The binder covers a surface of the DUF551 domain-containing protein that is built from helices and loops, where aromatic and aliphatic side chains lie among acidic and other polar ones. The binder is a minibinder of 81 residues. All structures described here are models, and every gain, loss or lack of change is an estimate from computation, with none measured by experiment.

The target sequence is: MNKFLANASAEVLELLDEVADEMVSLFSLSEAEAVARINAQWPEQKFLEDSDIVLHEDAYYWALFIYYDGEVPDWAPSADRSSWVPAPKPEAGTEYWTLG

The starting binder sequence is: GLSPLEIVVEFLRKNFITKKDISMDEENETFTYILSDGSKRIGRIEKFEPDEDDPGWNRVELIVKDEKGEEKTYIAYVPVQ

Predicted starting complex, target first:
Amino acid sequence: MNKFLANASAEVLELLDEVADEMVSLFSLSEAEAVARINAQWPEQKFLEDSDIVLHEDAYYWALFIYYDGEVPDWAPSADRSSWVPAPKPEAGTEYWTLG
Amino acid sequence: GLSPLEIVVEFLRKNFITKKDISMDEENETFTYILSDGSKRIGRIEKFEPDEDDPGWNRVELIVKDEKGEEKTYIAYVPVQ
Repeated sequence: MNKFLANASAEVLELLDEVADEMVSLFSLSEAEAVARINAQWPEQKFLEDSDIVLHEDAYYWALFIYYDGEVPDWAPSADRSSWVPAPKPEAGTEYWTLG
Repeated sequence: GLSPLEIVVEFLRKNFITKKDISMDEENETFTYILSDGSKRIGRIEKFEPDEDDPGWNRVELIVKDEKGEEKTYIAYVPVQ
């Protein structure tokens, strides 16, 4: 089974790995949970091109976007995030948990 | 139905860009979004066609202009409505 469910080019797969690493670092997640959250965001998305719009932003952006369900009030690294509401953890046993 | 511009902007809002950071200009047929670093981009749809290999998807070509006027092409695969 592939680590990421999205149908992605090599360039996009590299970005998704970086996003998972960033989520682990920023939010103290397991790699398994970070990957599950990425899969829940784009379970069927096509990222077939090296010029895909997803490559427009970096891993820091996507880590915040995915973790906070697209509701990011302040992109500054120094922002106080204590009042922000994370997206719910993907349900256990779903296909999103490709690393366990 | 929704216009191609409306379809693309809603797709971007749902999947890629926070709602507060993207707006639509129907008169000029453009959209504007703000990157995480605060810089602004103006986009337009160059092509909006069913994907040849997978008719459940549209292959969309977007031309995005930065604040210096330089243009870059991006691809988005957008599910058929």

In the starting complex, the binder's first helix lies against target W42, Q45, I53 and W62, while its fifth strand forms main-chain hydrogen bonds with target S51 and I53. Its second strand meets target H56 and E57, and its fourth reaches the target loop from E44 to E49. Each mutant is made from, and compared with, the best design so far, called the parent. All mutations are in the binder.

F11H changes a phenylalanine of the first helix that rests against target Q45. The mutation is predicted to be harmless but brings no gain, so the parent is kept. The histidine forms a hydrogen bond with Q45, and binder F16 also comes to touch that glutamine. A polar contact appears to be worth about as much here as a nonpolar one.

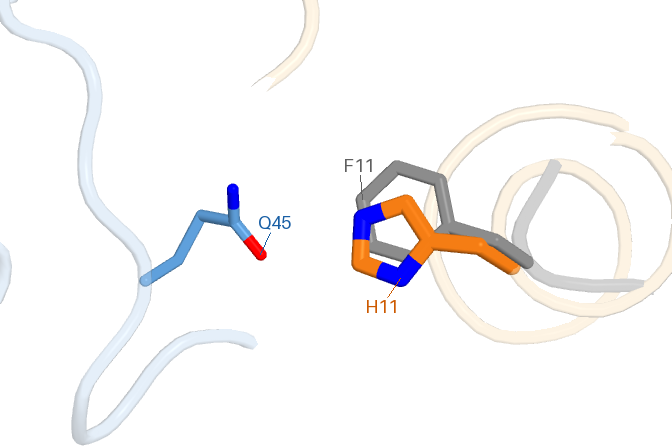
F11H is shown beside target Q45, with the old side chain in gray, the new one in orange and the target residue in blue. These views use one predicted model apiece and draw its polar contacts as dashes; the description keeps to bonds found in a majority of the models.

W57L replaces a tryptophan of the fourth strand that lies across target E44, Q45 and K46. The mutant scores below the parent and is set aside. Leucine reaches only K46, and binder F11, D54 and Y77 lose their respective contacts with target Q45, K46 and L48. The broad indole probably both covers this loop and helps hold it against neighboring binder residues.

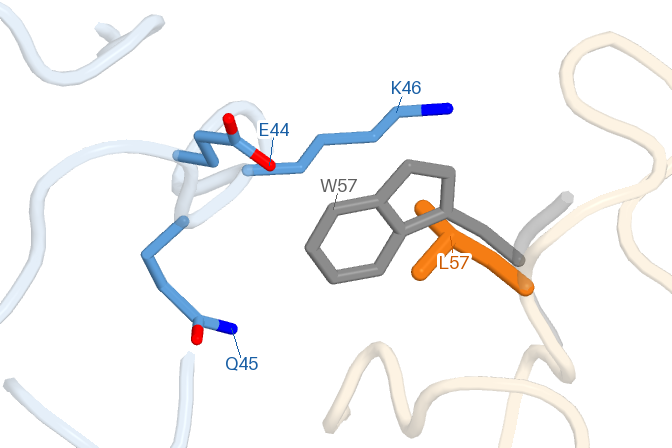
W57L is shown with target E44, Q45 and K46.

In the fifth strand, I75N alters an isoleucine that touches target E49 and pairs through its backbone with target S51 and I53. The change is computed to be unfavorable and is not retained. Asparagine preserves these contacts and adds a hydrogen bond to S51, so the contacts alone do not explain the result. The new bond may fail to repay the cost of stripping water from the amide, and asparagine is also a poorer strand former.

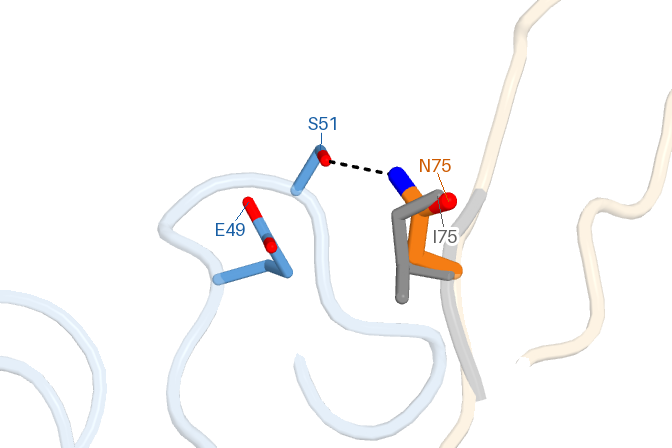
I75N is shown with target E49 and S51.

K19G and Y77L are made together. Binder K19, in a loop, only grazes target E71. Binder Y77, in the fifth strand, lies against target K46, L48 and E49, with a hydrogen bond to E49 and another from its backbone to target Q45. The modelled interface deteriorates, and neither mutation is kept. Leucine holds only the Q45 bond and the K46 contact, glycine has no stable partner, and binder K20 leaves target P73. Loss of the tyrosine is a plausible cause, although a more flexible loop could contribute.

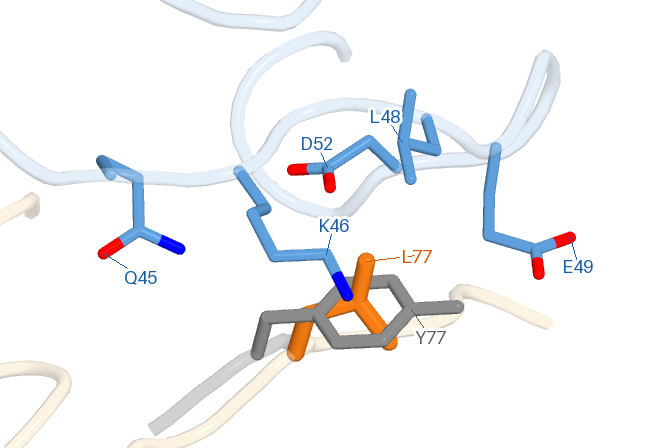
Y77L is shown with target Q45, K46, L48, E49 and D52.

I75V shortens the isoleucine that sits against target E49 and pairs with target S51 and I53. This mutant scores above the parent and takes its place. Valine makes the same contacts, which leaves the gain without a visible cause. Unlike asparagine, it remains nonpolar and beta-branched, so it may support the strand as isoleucine does while fitting the space more easily.

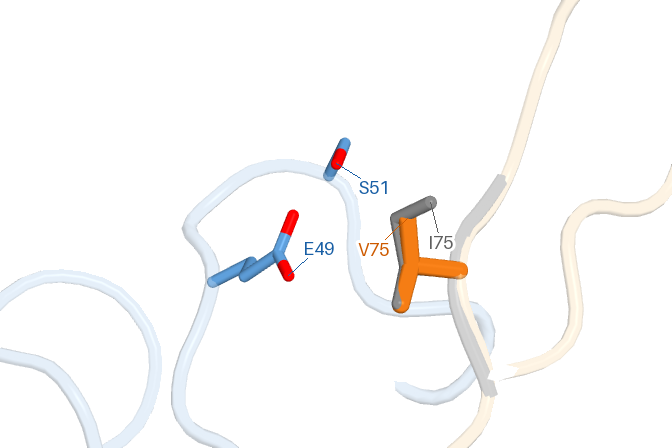
I75V is shown next to target E49 and S51.

L62E puts a carboxylate in the fourth strand, where the leucine makes only glancing contact with target I53. The mutation is predicted to be severely damaging and is discarded. Glutamate finds no lasting partner on the target, and binder T18 loses contact with target F65, G70 and V72, although binder Y74 gains a hydrogen bond to target H56. So large an effect from so marginal a contact suggests that the leucine supports the binder's own nonpolar packing, where a charge would be costly.

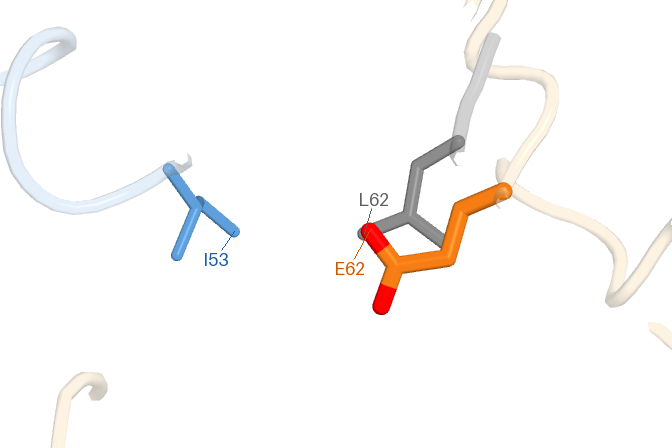
L62E is shown with target I53.

Y77F removes the hydroxyl from the tyrosine that lies on target K46, L48 and E49 and hydrogen bonds to E49. It is computed to be unfavorable, so the tyrosine stays. Phenylalanine maintains the packing and the backbone bond to target Q45, losing only the hydrogen bond to E49. This points to the hydroxyl as a useful donor to the target's carboxylate.

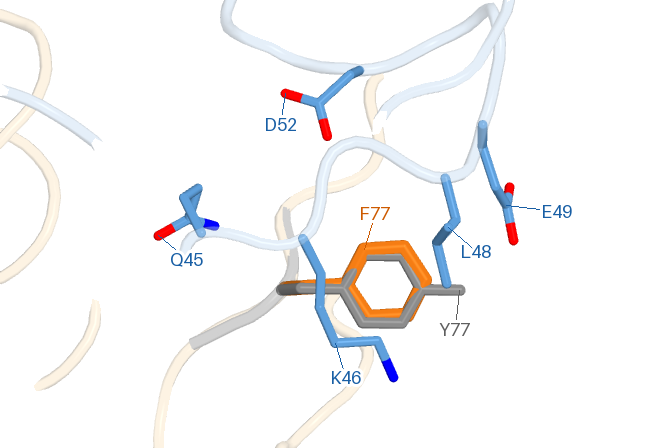
Y77F is shown among target Q45, K46, L48, E49 and D52.

Y33F makes the same chemical change in the second strand, at a tyrosine resting on target H56. The modelled interface improves, and the mutation joins I75V in the parent. The ring still meets H56, while binder T18 loses its packing against target F65, G70 and V72, so the contacts offer no clear explanation. The hydroxyl has no hydrogen bond to the target in the first place, and removing it may spare the cost of burying an unpaired polar group.

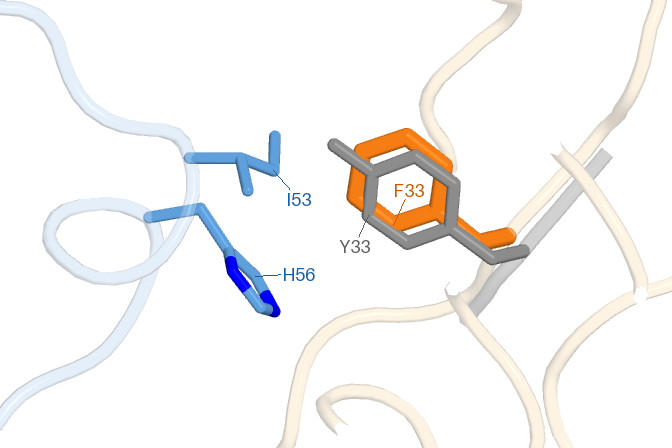
Y33F is shown with target I53 and H56.

Y77L, now made alone, replaces the tyrosine that spans target K46, L48 and E49. The mutant scores far below the parent and is dropped. Leucine retains the backbone bond to target Q45 and touches K46 and L48, but it neither packs against E49 nor bonds to it. Taken with Y77F, this suggests that both ring and hydroxyl contribute, although the two mutants have different parents.

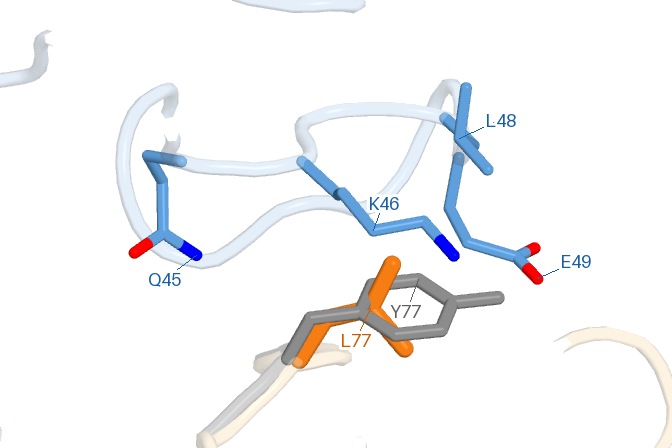
Y77L is shown against target Q45, K46, L48 and E49.

A76L enlarges an alanine of the fifth strand that scarcely reaches target I53. The mutation is predicted to be tolerated, without benefit, and the parent is unchanged. Leucine now presses on I53, but binder L12 and F16 lose their contacts with it. Elsewhere, binder F16 picks up target Q45 and binder V75 picks up target S51. The added bulk seems to redistribute the packing without adding to its value.

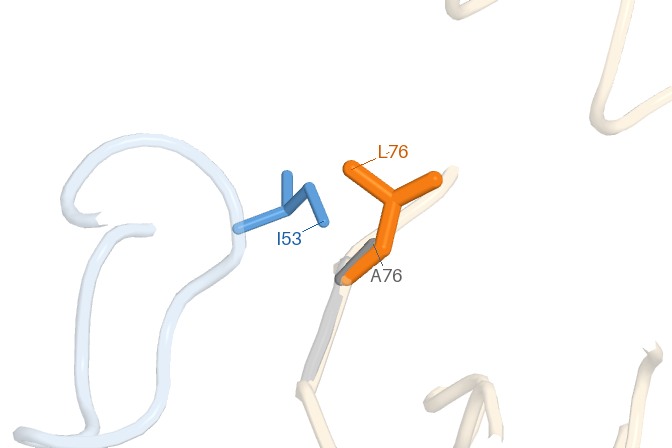
A76L is shown beside target I53.

R59N replaces an arginine of the fourth strand that forms a salt bridge with target E49. This is predicted to be harmful, and the arginine is retained. Asparagine makes no persistent contact with the target, presumably because it lacks both the reach and the positive charge to engage the glutamate.

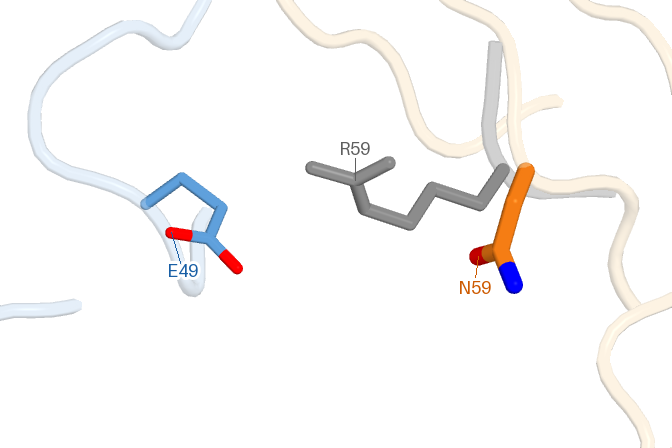
R59N is shown with target E49.

W57L is made again, in the parent carrying I75V and Y33F, where the tryptophan still covers target E44, Q45 and K46. The modelled interface deteriorates, and the mutation is rejected. Leucine again touches only K46, the salt bridge from binder D54 to K46 disappears, and binder Y77 parts from target L48. The same pattern in two parents strengthens the inference that this loop is best met by a large, flat side chain.

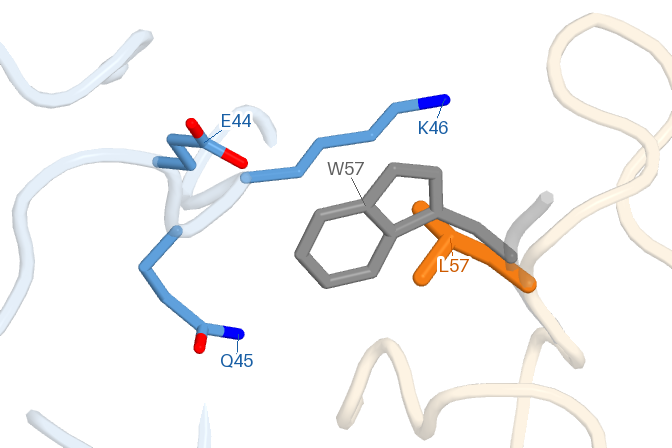
W57L is shown alongside target E44, Q45 and K46.

In the second strand, L35K exchanges a leucine lying against target E57 for a lysine. The mutation is predicted to be advantageous and is carried forward. Lysine keeps the contact with E57 and adds a hydrogen bond to the backbone of target H56. Its methylene chain probably stands in for the leucine, while its amino group suits a site with a backbone carbonyl and a negative charge nearby.

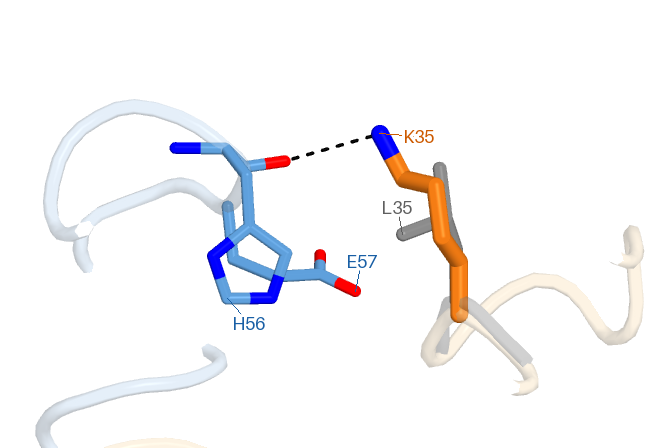
L35K is shown with target H56 and E57.

F16H is combined with A76V. Binder F16, in the first helix, sits among target W42, F47, I53, V54 and W62 and makes a backbone hydrogen bond to target Y61, whereas binder A76 just brushes I53. The double mutant scores below the parent and is not kept. Histidine loses W42 and F47 but holds the other contacts, and valine settles against I53. A polar imidazole may be poorly suited to this hydrophobic patch, but its effect cannot be separated from that of the valine.

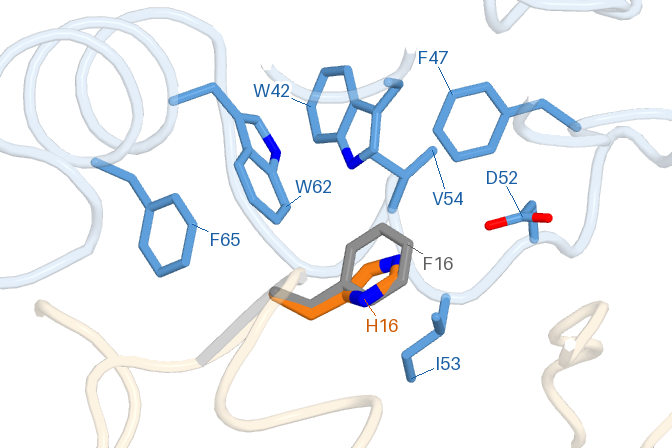
F16H is shown with target W42, F47, D52, I53, V54, W62 and F65.

F16I and T18P change that same phenylalanine in the hydrophobic patch and a loop threonine that, in this parent, hydrogen bonds to the backbone of target G70. The pair is computed to be favorable, and both enter the parent. Isoleucine keeps target I53, W62 and the backbone bond to Y61, giving up W42, F47 and V54, while proline lies against target F65 and W75. Binder K20 gains a hydrogen bond to the backbone of target V72, and binder K35 trades its packing with target E57 for a salt bridge. Proline may stiffen the loop and offer the aromatic rings a nonpolar face, but neither mutation can be credited alone.

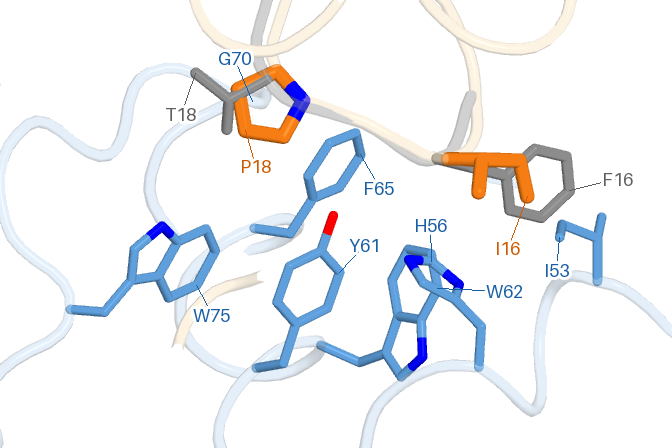
F16I and T18P are shown with target I53, H56, Y61, W62, F65, G70 and W75.

I16Y and Y74Q alter the isoleucine touching target I53 and W62 and a tyrosine of the fifth strand touching target I53 and H56. Together they are predicted to be damaging, and the parent stands. Both new residues keep their predecessors' partners, and binder V75 gains contact with target S51. However, binder L12 leaves I53 and binder S36 loses its hydrogen bonds to target E57. Either mutation could be unsettling its neighbors by changing the shape and polarity of the packing around I53.

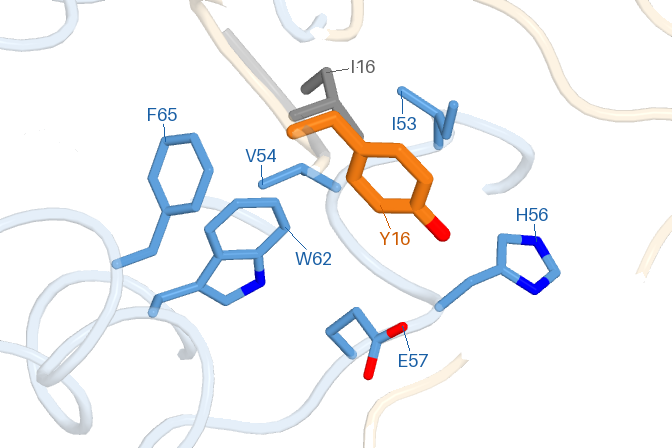
I16Y is shown with target I53, V54, H56, E57, W62 and F65.

The best design of the series therefore carries F16I, T18P, Y33F, L35K and I75V. It scores far above the starting binder, and its interface is predicted with confidence.

Its sequence is: GLSPLEIVVEFLRKNIIPKKDISMDEENETFTFIKSDGSKRIGRIEKFEPDEDDPGWNRVELIVKDEKGEEKTYVAYVPVQ

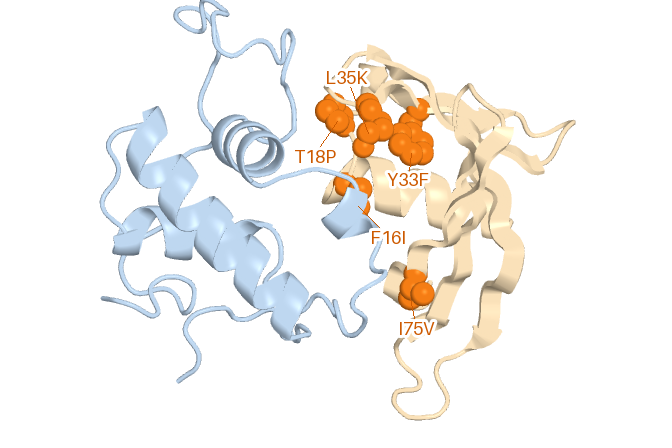
The whole final complex is shown with the target in pale blue, the binder in pale orange and the side chains that differ from the start as orange spheres.

The predictions favor a binder that meets target I53, H56 and W62 with hydrophobic and aromatic side chains, here L12, I16, F33 and Y74. Proline at binder position 18, tested only together with I16, extends this cover to target F65 and W75. Along the target loop from E44 to E49, they favor binder W57 for its breadth, Y77 for its ring and hydroxyl, and R59 for its salt bridge, while binder D51 and D54 pair with target K46. Valine is preferred at binder position 75, where the backbones meet, and lysine at position 35, which joins S36 in engaging target E57. Binder positions 11 and 76 allow some variation. The predictions argue against shrinking the side chains at binder positions 57, 59 and 77, placing asparagine at 75 or putting a negative charge at 62, and, less certainly, against more polar residues at 16 and 74.